# A nanobody against a nuclease A inhibitor family protein, change by change

We begin with the surface the binder covers. The target is a nuclease A inhibitor family protein from Chloroflexus, and the covered patch centres on an exposed strand rich in isoleucine, proline and valine. Around it lie a greasy loop near the start of the chain, a helix, and loops carrying arginine, aspartate and histidine. So there is oil in the middle and charge at the rim.

Target sequence: MAMPEPFSPAATAALAAFNAATGDLRMPSERDHPFIPVILGMITLSPQTVAQALDIPRNTPVSVQSFEHFFAPLTTRQPWHTTDDLPTLVGFAGLRDTLAASLRDPVVYRFGEGTVTVLIIGYLDDGTIAGVQTKVIET

The binder is a nanobody, numbered here sequentially along the chain shown.

Starting binder sequence: EVQLVESGGGVVQPGGSLRLSCVASRIDVSLTAMAWYRQTPGNQRDWLATIISGGRTFYADSVKGRFTVSRDNAKNTVYLQMNSLRPEDTALYYCRDEVLLYWGQGTLVTVSS

Folding the sequences together gives this model.
């Protein structure tokens, strides 16, 4: 089977790493959603270009969040956490560390209201924009 | 190039069932995240269900309990089993590779008496 033409060695390696790091992780919200790797290619990294690549409508509200701010609540042990919570905390720390190692200048874009599409993305070594996407249900 | 071909759409009475198929080429459905969306005229595509590479499944509230996504790796095919269909389920149904952002052509489902 022929591989799709847009895959560079960097994108192929990142996809493998991101698949391993996302595993069964789910973004906590009113309705959990998985983290899914995404390869956006050689585009300008901006809310407009990213929305275009995902077919998000042009008038969709957008906000920008830092990589560190996004992960801080997901990786912080709380007094109410039990032994059953530890694999999830470890999983989020692993995802954070994998993304931090793979991406230059990671940023978080949030699109929409109610069902918010969240992109955690940055530059691979060859300039490809990649990362992970998820959804947060806030209604 | 990657191609996704949906089939199995048709006309069904309320309360009925349909199974949609999405046959993929030039990608391995077991190594990516495959999703189903639907669209009515004048509206955006609504996410319905996702199956990730590890086989776990996720659903929008509007279809949870009625729709089931599954996959057959030997046939490189993803399915959407739709039960207890309602007139508001009438739409074009699309499959999508969520990693590479490819869409299928869509298959029409009409639920009417």

In the starting model, the third binding loop does much of the work. Binder Val99 pairs backbone to backbone with target Ile39 and packs against Leu15 and Pro37. Leu100 meets Phe7, Leu101 meets Val38, and the backbone of Glu98 hydrogen-bonds to Gln133. Ala33 and Ile52 sit over Ile36, while binder Asp61 forms a salt bridge with target Arg31 at the rim.

Everything here, structures and outcomes alike, comes from a computer model's judgement of the interface; nothing has been measured at the bench. In each round, changes are made to the best design so far, which we call the template.

## Round 1: alanine 33 to proline

The change is alanine 33 to proline, and it scores far below the template, which stays as it is. Ala33 lies in the first binding loop, a small side chain resting on target Ile36. With proline, the model no longer settles on a reliable placement, so there are no new contacts to read. A likely reason is that the spot is tight and proline is both bulkier and stiffer.

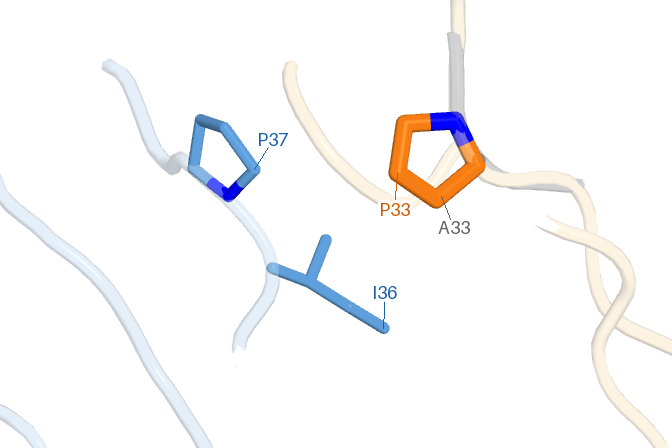
Alanine 33 to proline, laid onto the earlier design's pose, near target Ile36 and Pro37; old side chain gray, new one orange, target residues blue. Only one of the repeated predictions is pictured each time, with dashes for its possible hydrogen bonds; a bond that most other predictions lack is treated as absent in the text.

## Round 2: arginine 26 to tyrosine, glutamate 98 to asparagine, leucine 100 to proline

Arginine 26 becomes tyrosine, glutamate 98 asparagine and leucine 100 proline. Together they are predicted to impair binding severely, and the template stands. Arg26 has only marginal contact with target Ala2 and Pro4. Glu98 holds Gln133 through its backbone, and Leu100 packs on Phe7. The triple variant has no dependable pose. Proline's stiffness in the third loop may contribute, but this round cannot divide the blame.

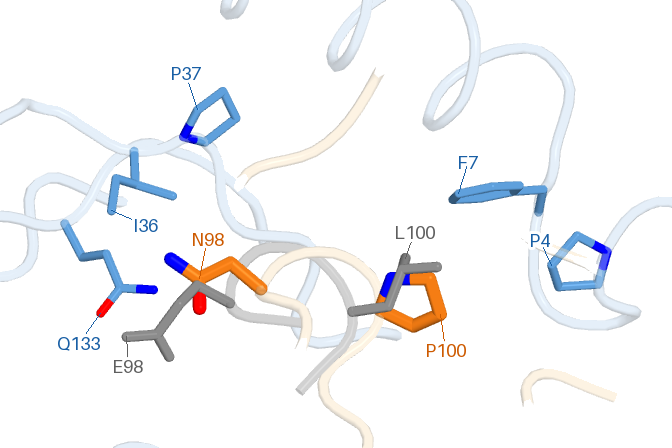
Glutamate 98 to asparagine and leucine 100 to proline, laid onto the earlier design's pose, near target Phe7 and Gln133.

## Round 3: leucine 100 to tyrosine

Leucine 100 becomes tyrosine, and this variant scores above the template and replaces it. Leucine touches only target Phe7; tyrosine packs on Pro6, Phe7, Leu15 and Ile39. The larger aromatic side chain probably covers more of this greasy pocket. Nearby, binder Val2 now meets Phe7, the backbone of Leu31 hydrogen-bonds to Asn19, and Leu101 reaches Ala53, while Trp47 lets go of Lys135.

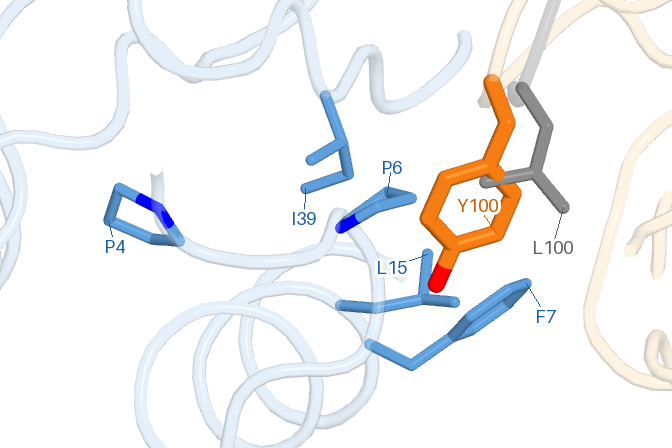
Leucine 100 to tyrosine, with target Pro6, Phe7, Leu15 and Ile39.

## Round 4: glutamate 98 to glycine

Here glutamate 98 alone becomes glycine, and the predicted loss is large, so the tyrosine 100 template is kept. Glu98 contacts target Gln133 through its backbone, a bond that glycine could form in principle. The contact list therefore doesn't explain the drop, and the variant has no trustworthy pose to consult. Glycine's extra flexibility may make the loop harder to hold in shape.

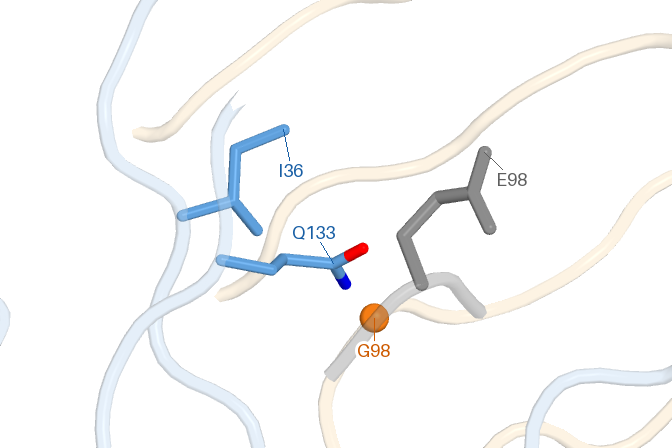
Glutamate 98 to glycine, laid onto the earlier design's pose, near target Ile36 and Gln133.

## Round 5: valine 99 to proline

Valine 99 becomes proline, which is expected to reduce affinity, clearly though not drastically. The template is unchanged. Proline keeps the backbone pairing with target Ile39 and the packing on Leu15, but loses Pro37. Further away, Val2 loses Phe7, Ile52 loses Ile36, and the salt bridge from binder Arg96 to target Asp55 disappears, while Phe58 picks up Arg26. Proline's rigidity may shift the loop enough to cost its neighbours their contacts.

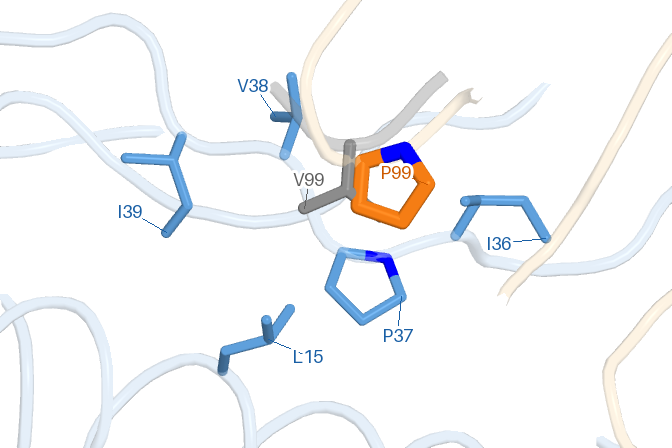
Valine 99 to proline, with target Leu15, Pro37 and Ile39.

## Round 6: leucine 31 to asparagine, tyrosine 59 to leucine, tyrosine 102 to serine

Leucine 31 becomes asparagine, tyrosine 59 leucine and tyrosine 102 serine. The trio scores far below the template, which carries on. Leu31 and Tyr59 use their backbones to hydrogen-bond target Asn19 and Arg31, and Tyr102 lies at the fringe near Pro6. The variant yields no clear pose. Two aromatic side chains go at once, which may matter, but the three effects can't be separated.

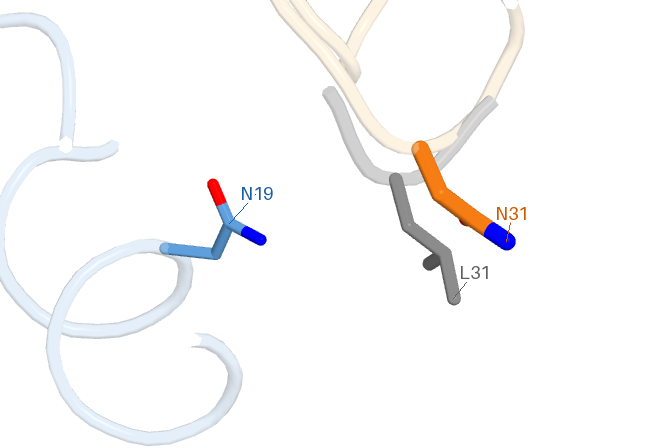
Leucine 31 to asparagine, near target Asn19.

## Round 7: leucine 31 to isoleucine

Now leucine 31 becomes isoleucine, and the change is predicted to improve binding. It joins tyrosine 100 in the template. The backbone hydrogen bond to target Asn19 survives, and the new side chain also packs on Leu15. The gain plausibly comes from that added greasy contact, made by a side chain of the same size but a different shape.

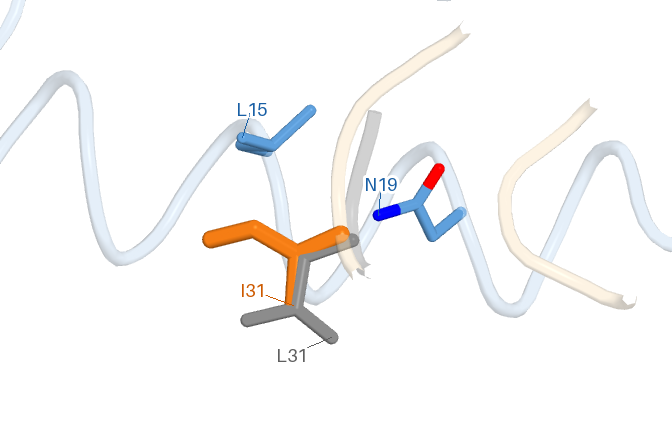
Leucine 31 to isoleucine, with target Leu15 and Asn19.

## Round 8: alanine 33 to isoleucine

We return to alanine 33, this time with isoleucine, and the score falls far below the template, which is retained. Isoleucine is greasy, as is target Ile36 beneath it, yet the model finds no secure placement. Size is the likeliest obstacle, which also fits the proline result at this position.

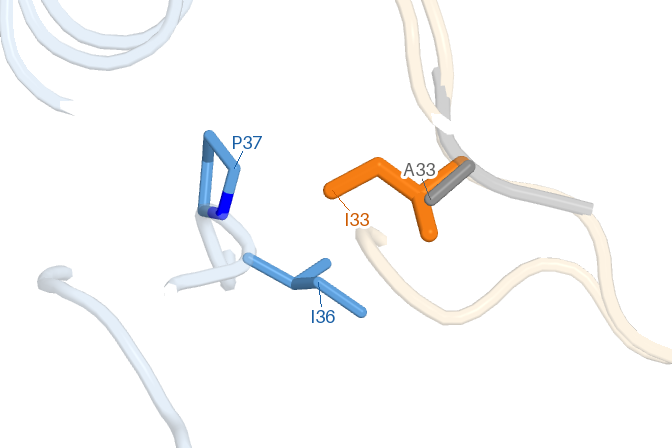
Alanine 33 to isoleucine, laid onto the earlier design's pose, near target Ile36 and Pro37.

## Round 9: isoleucine 31 to phenylalanine, glutamate 98 to phenylalanine, valine 99 to isoleucine

Isoleucine 31 and glutamate 98 both become phenylalanine, and valine 99 becomes isoleucine. Binding is predicted to suffer badly, and the template holds. The old residues meet target Leu15 and Asn19, Gln133, and the Pro37–Ile39 stretch; the new ones have no reliable pose. All three side chains grow or change shape, so crowding is possible, but no single change can be held responsible.

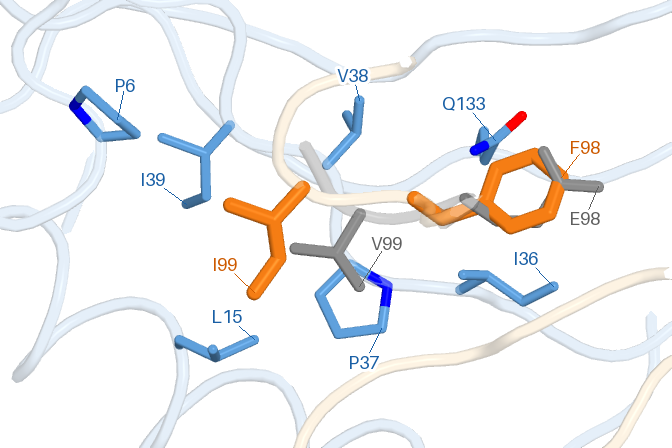
Glutamate 98 to phenylalanine and valine 99 to isoleucine, laid onto the earlier design's pose, near target Leu15, Pro37, Ile39 and Gln133.

## Round 10: phenylalanine 58 to valine, glutamate 98 to phenylalanine, tyrosine 100 to glycine

Phenylalanine 58 becomes valine, glutamate 98 phenylalanine and tyrosine 100 glycine. The result is again far below the template, which remains. Phe58 packs on target Pro34, and Tyr100 covers Pro6, Phe7, Leu15 and Ile39. Glycine has no side chain to cover that pocket, a probable part of the loss, though the changes come as a set and the pose is unclear.

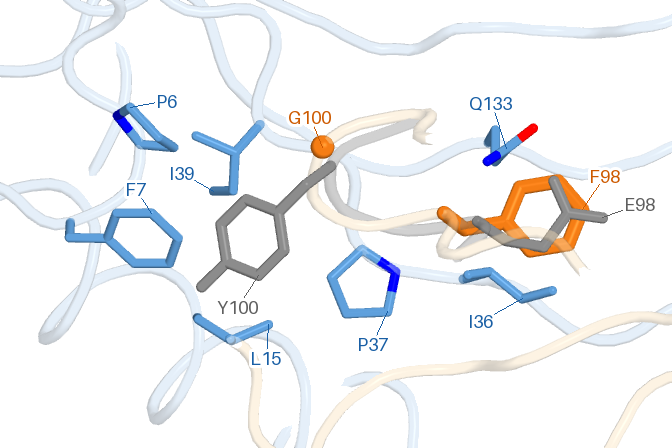
Glutamate 98 to phenylalanine and tyrosine 100 to glycine, laid onto the earlier design's pose, near target Phe7, Leu15, Ile39 and Gln133.

## Round 11: threonine 50 to tyrosine, arginine 56 to isoleucine, phenylalanine 58 to tryptophan

In the second binding loop, threonine 50 becomes tyrosine, arginine 56 isoleucine and phenylalanine 58 tryptophan. The set is expected to enhance affinity, and all three enter the template. Thr50 has little contact with the target; Tyr50 hydrogen-bonds to His33 and packs on His33, Pro34 and Ile36. Trp58 extends from Pro34 to Arg26 and His33, and Ile56 packs on Asp24 where Arg56 sat near the like-charged Arg26. Greater aromatic coverage is a reasonable explanation, but the shares are not yet separable.

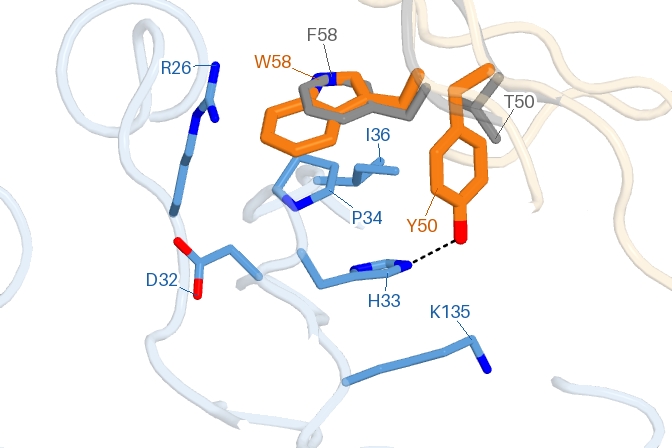
Threonine 50 to tyrosine and phenylalanine 58 to tryptophan, with target Arg26, His33, Pro34 and Ile36.

## Round 12: arginine 26 to tyrosine

Arginine 26 becomes tyrosine on its own, and the score is level with the template, so the change is not carried forward. Before and after, the residue only grazes target Phe7. With so little contact, little effect is unsurprising. It also suggests that the heavy loss in round 2 came mainly from the other two changes.

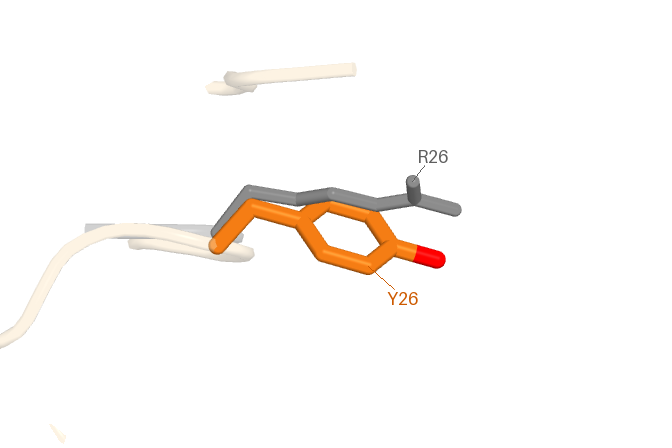
Arginine 26 to tyrosine, with no target residue close enough to be drawn.

## Round 13: isoleucine 31 to aspartate

Isoleucine 31 becomes aspartate, and predicted binding drops steeply; the template keeps isoleucine. Ile31 hydrogen-bonds target Asn19 through its backbone and lies close to Leu15. No dependable pose emerges for the aspartate. A negative charge is probably unwelcome beside such a greasy neighbour.

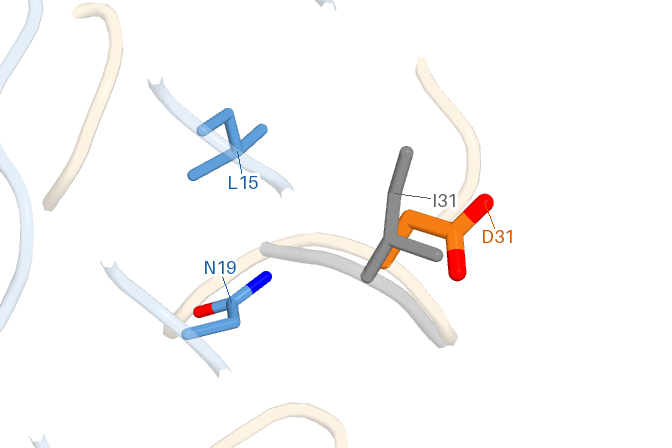
Isoleucine 31 to aspartate, laid onto the earlier design's pose, near target Leu15 and Asn19.

## Round 14: tyrosine 50 to methionine, valine 99 to isoleucine, tyrosine 100 to isoleucine

Tyrosine 50 becomes methionine, while valine 99 and tyrosine 100 become isoleucine. The combination scores far below the template, which is untouched. Met50 keeps target Ile36 but loses His33 and Pro34. Ile100 keeps only Phe7, and Val2 loses its hold there. Ile99 retains its contacts and adds Val38. Losing two aromatic side chains is the likelier cause, though the changes are not tested apart.

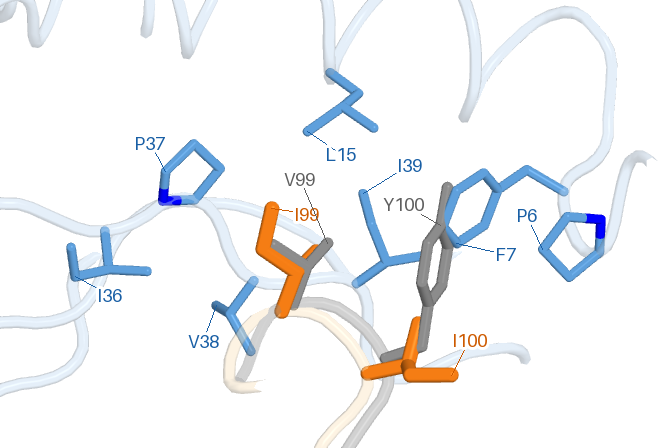
Valine 99 to isoleucine and tyrosine 100 to isoleucine, with target Pro6, Phe7, Leu15 and Ile39.

## Round 15: tyrosine 50 to threonine, valine 99 to serine, tyrosine 100 to phenylalanine

Tyrosine 50 becomes threonine, valine 99 serine and tyrosine 100 phenylalanine. Affinity is expected to fall sharply, and the template survives. Thr50 has no lasting contact. Ser99 keeps the backbone pairing with target Ile39 and its side chain hydrogen-bonds the backbone of Pro37, but its packing goes. Phe100 keeps Phe7, Leu15 and Ile39 while losing Pro6. Less greasy and aromatic coverage overall may explain the fall; no one change can be singled out.

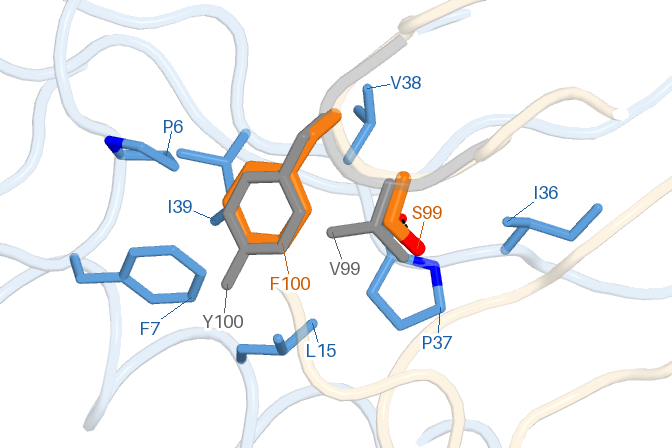
Valine 99 to serine and tyrosine 100 to phenylalanine, with target Phe7, Leu15, Pro37 and Ile39.

## Round 16: isoleucine 56 to arginine

Isoleucine 56 goes back to arginine, and the variant is predicted to improve binding, so it becomes the template. The contacts don't explain this well: the packing on target Asp24 goes, and Arg56 again sits near like-charged Arg26, although Ala33 regains Ile36. The round does clarify an earlier one. Isoleucine 56 is unlikely to be what helped in round 11, which leaves Tyr50, Trp58 or the pair.

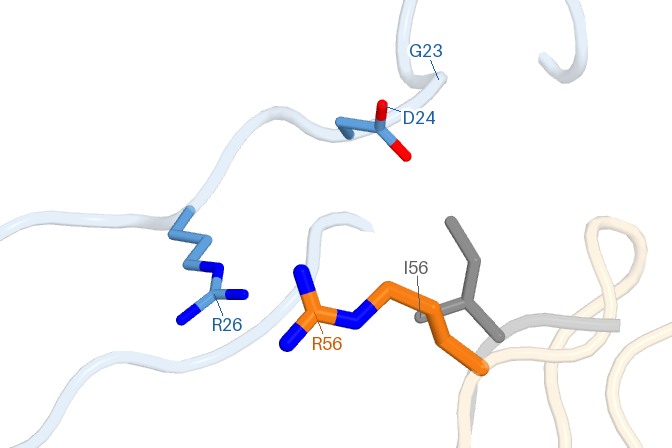
Isoleucine 56 to arginine, with target Asp24 and Arg26.

## Round 17: tyrosine 100 to aspartate

Tyrosine 100 becomes aspartate, and the score plunges far below the template, which stays in place. Aspartate touches target Phe7 but gives up Pro6, Leu15 and Ile39; Val2 and Ile52 also lose contacts. A small, charged side chain is a poor match for a greasy pocket.

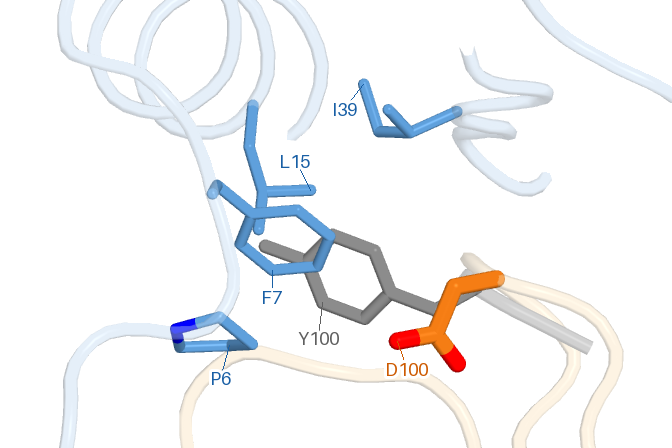
Tyrosine 100 to aspartate, with target Pro6, Phe7, Leu15 and Ile39.

## The best design

The overall best is the template from round 16. It differs from the start by isoleucine 31, tyrosine 50, tryptophan 58 and tyrosine 100, and its predicted binding is far better.

Final binder sequence: EVQLVESGGGVVQPGGSLRLSCVASRIDVSITAMAWYRQTPGNQRDWLAYIISGGRTWYADSVKGRFTVSRDNAKNTVYLQMNSLRPEDTALYYCRDEVYLYWGQGTLVTVSS

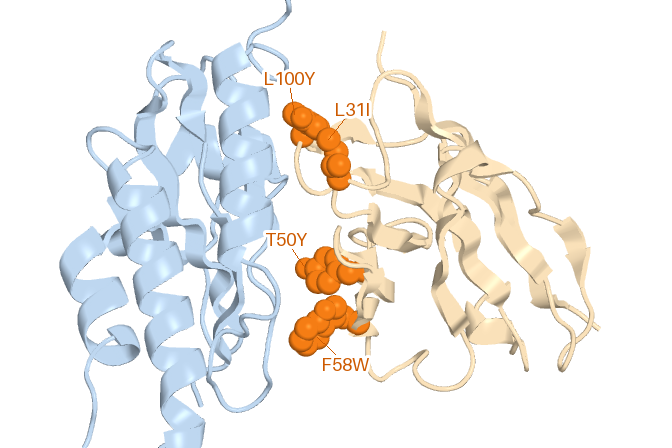
The whole final complex, target pale blue and binder pale orange, with the side chains that differ from the start as orange spheres.

## What this target wants from a binder

The predictions favor a large aromatic side chain at binder position 100, where tyrosine covers target Pro6, Phe7, Leu15 and Ile39. Aspartate there costs a great deal by itself; glycine, proline, isoleucine and phenylalanine appear only in failing combinations, so their own effects remain open.

At position 31 they favor isoleucine, greasy and compact against Leu15, and disfavor aspartate. Position 33 should stay small: both bulkier replacements fare badly over Ile36. At 99, valine suits the strand better than proline, while isoleucine and serine are untested alone. Glutamate 98 is best left in place, since glycine is costly there even though the visible contact is only a backbone one.

Around His33 and Pro34, tyrosine 50 and tryptophan 58 look valuable as a pair, with their separate shares unknown. Arginine is preferred over isoleucine at 56, for reasons the contacts leave unclear, and position 26 seems free to vary. In short, the models favor aromatic and greasy coverage of the central patch, a small residue over Ile36, and no negative charge at positions 31 or 100.